Designing a nanobody against a MutS_I domain-containing protein

The target is a MutS_I domain-containing protein from Desulfonema magnum, possibly a single domain of it: MLLTVPPFPVKLVTRYNELKQEAPDCVLLMQVGAFMQVMNDDARAVSEITGLKLQMFGDADDPVVLGGFPKSGMDKYVGRLVRAGRSVAIAPPG

The starting nanobody, numbered sequentially rather than by an antibody scheme, is: QVQLQESGGGLVQAGGSLRLSCAASGSIDYDATMGWYRQAPGKQREFVAISYIAMTHYAGSVKGRFTISRDNAKNTVYLQMNSLEPEDTAVYYCNVYYLGDEYWGQGTQVTVSA

The two are predicted to dock like this:
């Protein structure tokens, strides 16, 4: 019946944005546990290039867009991004 | 289509613990958003916790006491509830977002006695 945009942890996007400042021209892949995560404009870019499915969170008018994939898939996704002409930055577990 | 089955509810004394489980059947994968909501009598349903990929997020009232986890091989999400308080008494609902659709379980009752 009603679709609800799930709530979003502000701290996670803040950390991603801080790391993004160090590599603004790169697609940032942030490792969290066994997964690589992308957010917002980088998530949209990865989705367009690779078909990665995305999930929206927070306010429908200003959502946070997340995507992610298992770390074991790193070569596949990074390879596709590089072939599409994108630079990739990887933030290890912190 | 996705079907959800919760389990693990029950009656517990304040200070006690329970572990809720929600098994999802059907075609979902690691990129489903799975979570828990709860509804106490006479109140609106409220958010408890969600898990998406490696991201977890909690309602402030449960942070530090509840832990969401998932086993992607079993398409199952868990809610470990520690230090339970009478105010945690509610029906707990499993929720899944997948490929633009939202799914709900039938709920499991958790009752915390003083």
């Amino acid at each position: 019946m009603l679709l609800t945009v799930p709530p979003f942890p502000v701290k996670l996007v803040t950390r991603y944005n801080e790391l993004k400042q160090e590599a603004p021209d790169c697609v940032l892949l942030m490792q969290v546990g066994a997964f690589m995560q992308v957010m917002n404009d980088d998530a949209r870019a990865v989705s367009e290039i690779t078909g990665l499915k995305l999930q929206m969170f927070g306010d429908a008018d200003d959502p946070v867009v997340l995507g992610g994939f298992p770390k074991s898939g790193m070569d596949k996704y990074v390879g596709r991004l590089v072939r599409a002409g994108r630079s990739v930055a990887i933030a290890p577990p912190g | 289509q996705v079907q959800l089955q919760e389990s693990g509810g029950g009656l517990v004394q304040a200070g006690g613990s329970l572990r809720l489980s929600c098994a999802a059947s059907g075609s979902i994968d690691y990129d489903a958003t799975m979570g828990w909501y709860r509804q106490a009598p006479g109140k609106q349903r409220e958010f408890v916790a969600i898990s998406y990929i490696a991201m977890t997020h909690y309602a402030g009232s449960v942070k530090g006491r509840f832990t969401i986890s998932r086993d992607n091989a079993k398409n199952t999400v868990y809610l470990q509830m520690n230090s339970l308080e009478p105010e945690d008494t509610a029906v707990y609902y499993c929720n899944v977002y997948y490929l633009g659709d939202e799914y709900w379980g039938q709920g499991t009752q958790v009752t915390v006695s003083a």

All structures and outcomes here are computed rather than measured, and real binding may differ.

The first trial combines A54G in CDR2 with Y97F in CDR3, and the binder is predicted to attach more firmly. G54 only grazes the target's V32 and F35, where alanine rested, while neighbouring binder I53 gains a backbone hydrogen bond to target Q37. F97 still touches target T4 and P6 but loses the tyrosine's hydrogen bond to the T4 backbone. Neither edit can be credited alone, and both enter the current lead.

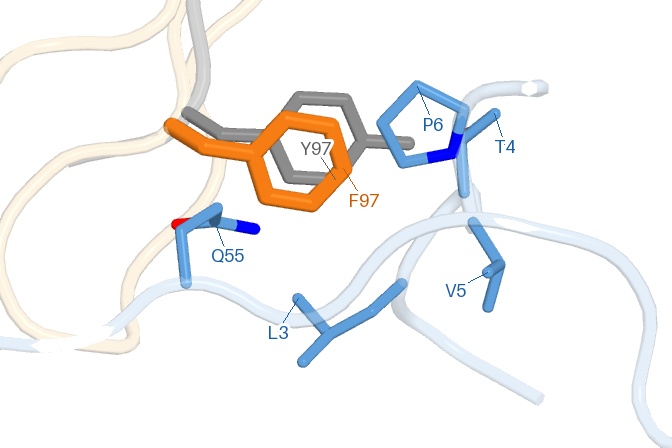
Y97F near target T4 and P6, with the old side chain gray, the new one orange and target residues blue. These views use one predicted model apiece and draw its polar contacts as dashes; some don't hold up in repeat predictions, and the text doesn't count them.

Following Y52F in CDR2, the binder is expected to bind more strongly. The ring keeps its place against the target's Q55, F57 and L66, giving up a hydrogen bond to the L66 backbone. That bond may not have repaid the cost of burying a hydroxyl in largely nonpolar surroundings. The edit is kept.

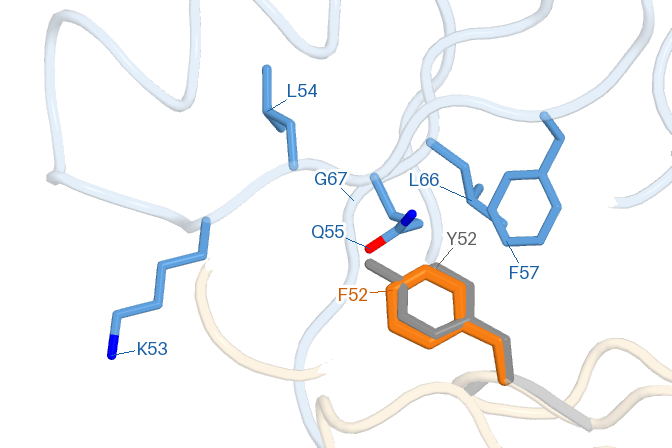
Y52F with target Q55, F57 and L66.

For predicted binding, Y58E in CDR2 is roughly neutral. Neither tyrosine nor glutamate makes lasting contact with the target, which probably explains why such different chemistry matters so little. The current lead retains Y58.

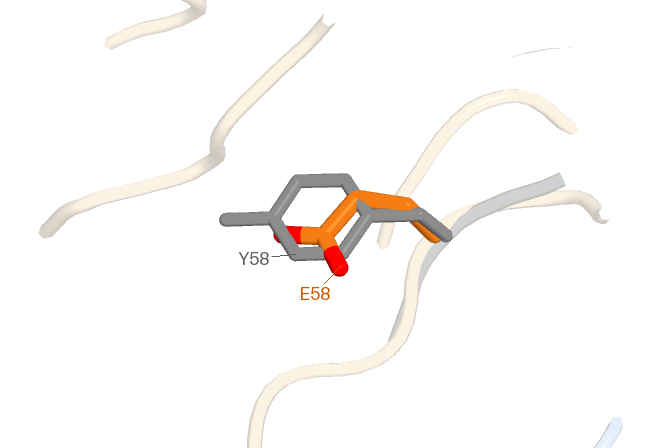
Y58E, with no target residue close enough to show.

The T33S variant, edited in CDR1, is predicted to bind better than the current lead. Threonine leans on target F57, whereas serine hydrogen-bonds to target Q55, restoring a link lost in the first trial. Dropping the methyl group may let the hydroxyl approach more easily. S33 is carried forward.

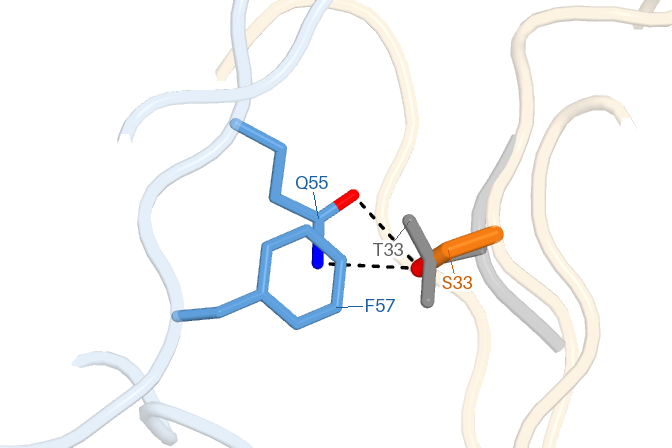
T33S with target Q55 and F57.

Carrying I53A in CDR2, the binder is expected to attach less firmly. Isoleucine lies across the target's F35, L66, G67 and G68. Alanine keeps the backbone hydrogen bond to target Q37 but otherwise reaches only G68. New contacts elsewhere apparently cannot replace this nonpolar cover, and I53 stays.

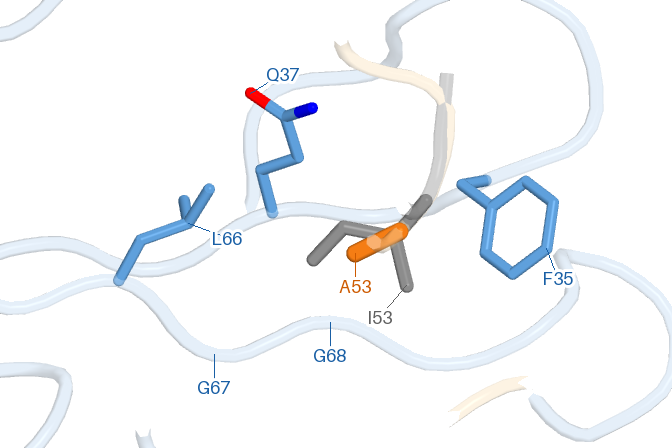
I53A with target F35, Q37, L66 and G68.

Following N95R in CDR3, modelled binding is stronger. Asparagine has no persistent partner, but the longer arginine hydrogen-bonds to the target's T4 backbone and rests against P6. Binder D31 and F97 also gain backbone hydrogen bonds to target Q55, suggesting that the wider interface settles more closely. R95 joins the current lead.

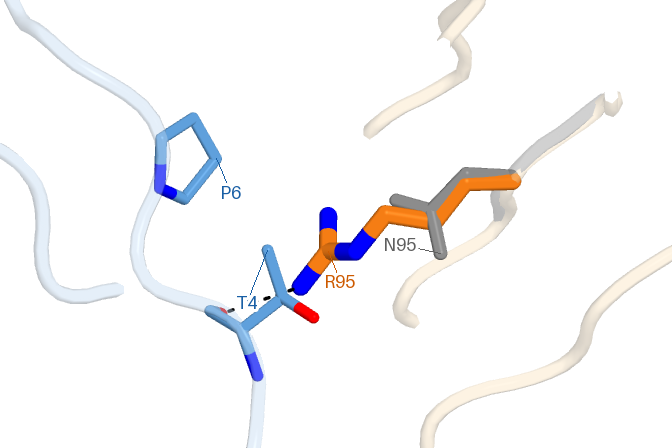
N95R with target T4 and P6.

In the prediction, Y30R in CDR1 is strongly detrimental. Tyrosine meets the target's F35, F69 and P70. Arginine misses F69, and binder D31 loses its bond to target Q55. A flat aromatic ring seems to suit this nonpolar patch better than a flexible, charged chain, so Y30 remains.

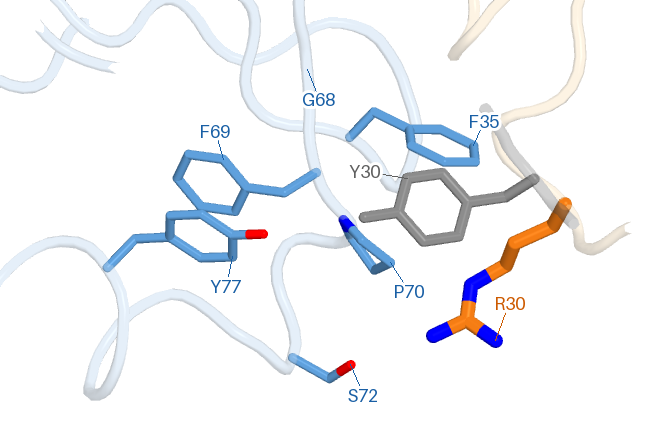
Y30R with target F35, F69 and P70.

The I53F/F97L variant is predicted to bind far worse than the current lead. It cannot be placed reliably on the target, so its contacts are unknown. A ring at binder position 53 may crowd the target's strand around G68, or leucine may poorly replace F97 against target L3 and Q55. The trial cannot separate these possibilities, and both edits are dropped.

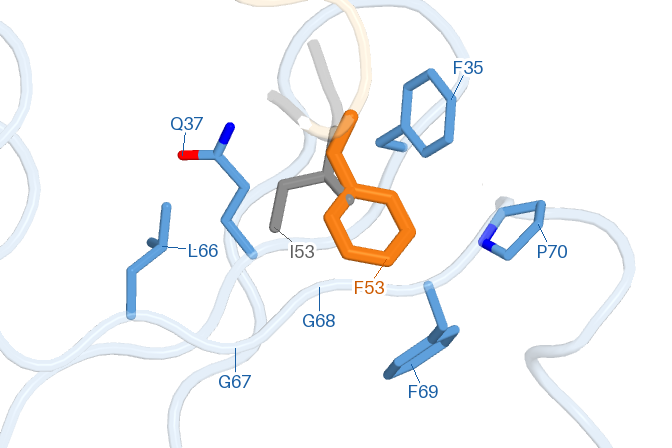
I53F with target F35, L66, G67 and G68.

Carrying I53T/E102Q, the binder is expected to attach much less firmly. The smaller, polar T53 loses the target's L66 and G67. In CDR3, E102 hydrogen-bonds to target T4, including its backbone, whereas the uncharged Q102 only brushes L3 and T4. Either loss could be responsible, and neither edit is kept.

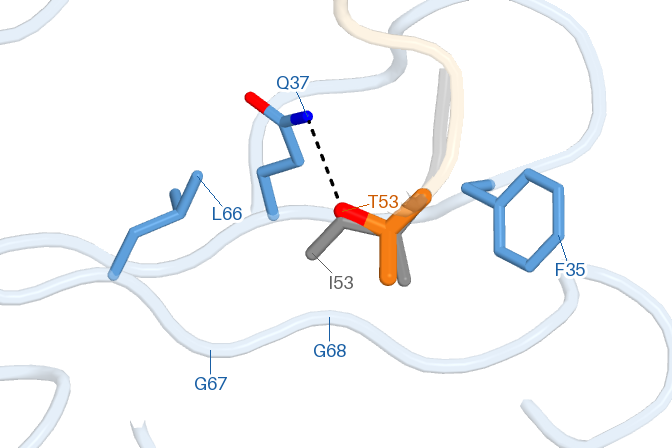
I53T with target F35, Q37, L66 and G68.

Following F97W, predicted binding is much weaker. Tryptophan still touches the target's L3 and Q55, but this position's backbone hydrogen bond to Q55 disappears, and binder R95 leaves target P6. The larger ring plausibly nudges CDR3 out of position. F97 stays.

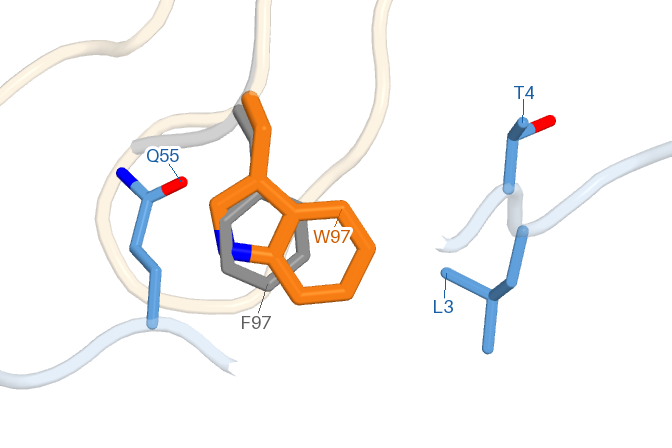
F97W with target L3, T4 and Q55.

For modelled binding, I50R in CDR2 is highly detrimental. Isoleucine sits against target P6, while the arginine variant has no dependable placement. A long, charged side chain is probably hard to accommodate beside this proline-rich loop, and the edit is discarded.

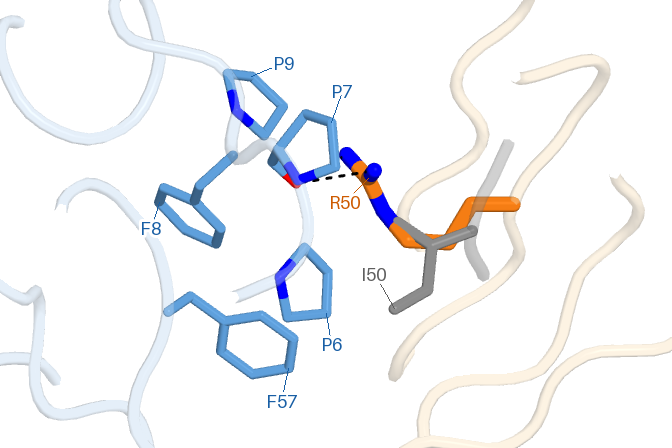
I50R with target P6, P7 and F57.

The F52L variant is predicted to bind far worse than the current lead. Again no trustworthy arrangement of the complex emerges. Leucine is nonpolar too, so the result suggests that the target's Q55, F57 and L66 call for the breadth of a ring. F52 is retained.

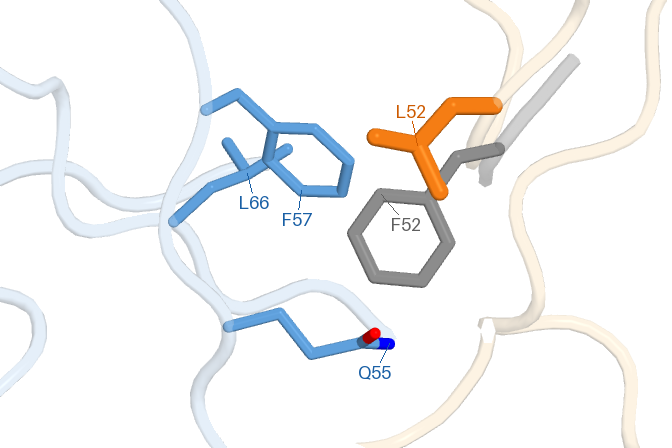
F52L with target Q55, F57 and L66.

Carrying I50V/F52S, the binder is expected to attach much less firmly. V50 loses target P6 and only skims P7 and F57. S52 hydrogen-bonds to target Q55 but abandons F57 and L66, while binder S33 and F97 lose their own bonds to Q55. The result fits a need for a ring at position 52, though valine may share the blame. Both edits are dropped.

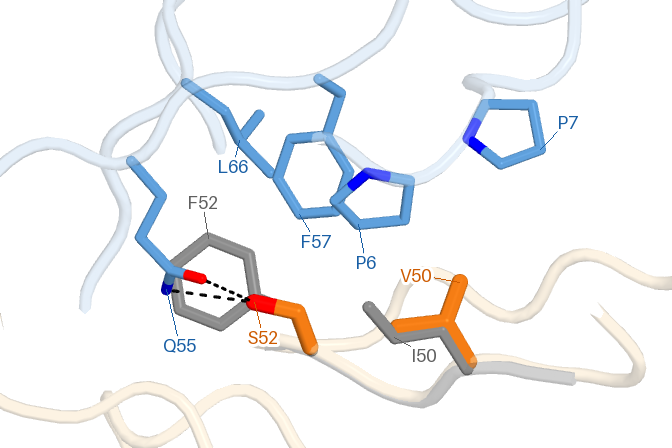
I50V/F52S with target P6, Q55, F57 and L66.

Following G100L in CDR3, computed binding is much weaker. Glycine and leucine alike hardly reach target L3, so the contacts do not explain the result. The loop may need a backbone shape that glycine adopts more readily. G100 stays.

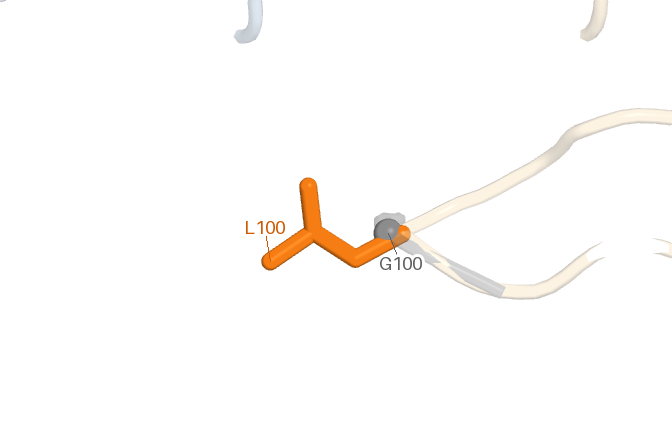
G100L, with no target residue close enough to show.

In the prediction, R95D is strongly detrimental. The short, acidic aspartate loses arginine's hold on the target's T4 and P6, and the binder shifts position. The backbone bonds from binder D31 and F97 to target Q55, which arrived with arginine, also vanish. This supports R95 as an anchor for the wider interface, and it is retained.

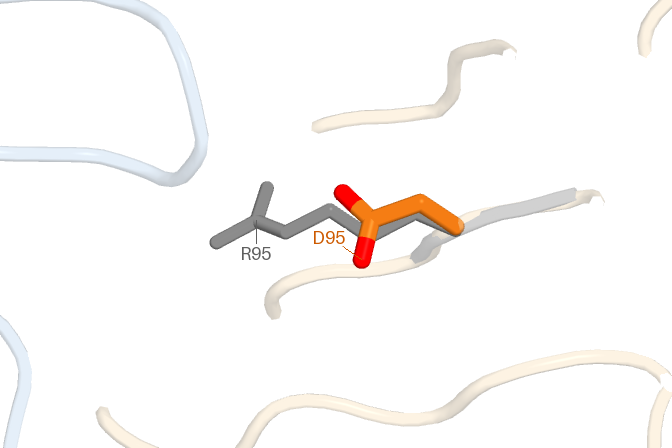
R95D, with the old binder overlaid on the new pose and no target residue close enough to show.

The I53M variant is predicted to bind far worse than the current lead. Methionine keeps the target's F35, Q37 and G68 but misses L66 and G67, and binder Y30 loses target F69. Isoleucine's compact, branched shape seems to matter as well as its nonpolar character, although the contacts do not show why methionine fares worse than alanine. The edit is discarded.

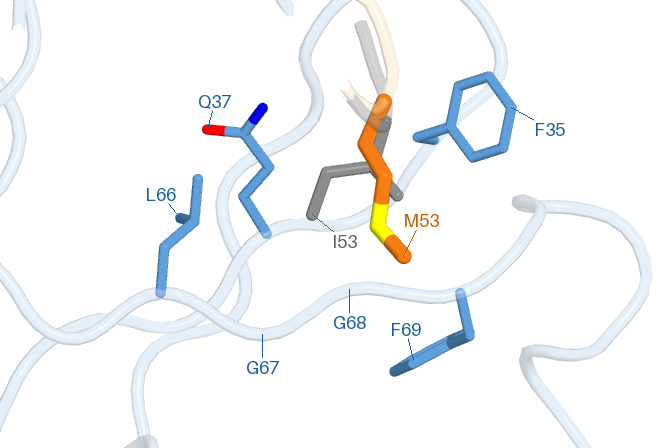
I53M with target F35, L66, G68 and F69.

Carrying S33L, the binder is expected to attach much less firmly. Leucine touches the target's P6 and F57 but cannot supply serine's hydrogen bond to Q55. Binder Y37 and R95 lose their links to target T4, and F97 loses L3, as though the added bulk pushes that loop away. S33 stays.

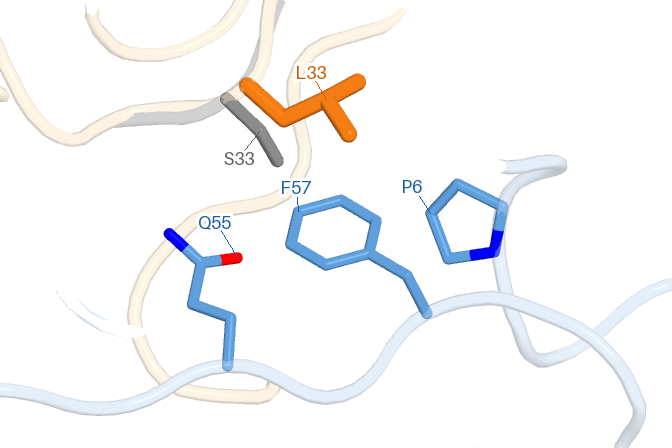
S33L with target P6, Q55 and F57.

Following A32N/I53L, modelled binding is weaker. In CDR1, N32 only grazes target Q55, just as alanine does. L53 keeps most of isoleucine's contacts but loses target L66, which binder M55 also leaves. Poorer cover of L66 is a plausible cause, but neither edit is tested alone, and neither is kept.

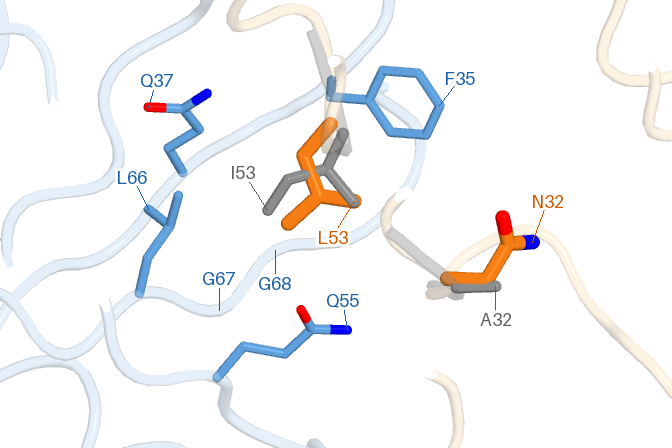
A32N/I53L with target F35, Q55, L66 and G68.

The best design overall carries T33S/Y52F/A54G/N95R/Y97F. It is predicted to bind far better than the starting nanobody, with a confidently modelled interface. Its sequence is: QVQLQESGGGLVQAGGSLRLSCAASGSIDYDASMGWYRQAPGKQREFVAISFIGMTHYAGSVKGRFTISRDNAKNTVYLQMNSLEPEDTAVYYCRVFYLGDEYWGQGTQVTVSA

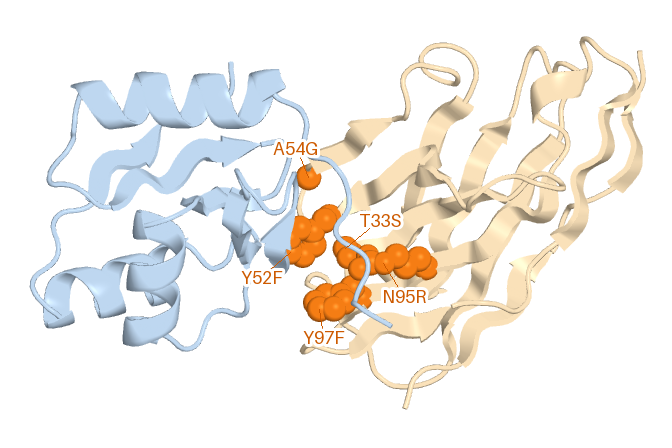
The final complex, with the target pale blue, the binder pale orange and side chains that differ from the start as orange spheres.

The predictions favor a binder that covers the target's nonpolar strand surfaces with closely fitting side chains. That means an aromatic ring at binder position 30 against target F35, F69 and P70, phenylalanine at 52 against F57 and L66, and isoleucine at 53 across F35 and L66 to G68. Target Q55 is best served by a small hydroxyl-bearing residue at binder position 33, together with backbone hydrogen bonds from 31 and 97.

Along the target's N-terminal loop, the models favor arginine at binder position 95 reaching T4 and P6, phenylalanine at 97 against L3, and isoleucine at 50 against P6. Binder E102 hydrogen-bonds to T4, while M55 and H57 cover the region around target F8 and P9, though their separate contributions are untested.

The predictions argue against arginine at binder positions 30 and 50, aspartate at 95, extra bulk at 33, 97 or 100, loss of the ring at 52, and every replacement tried at 53. Position 58, which makes no lasting contact, appears to tolerate change.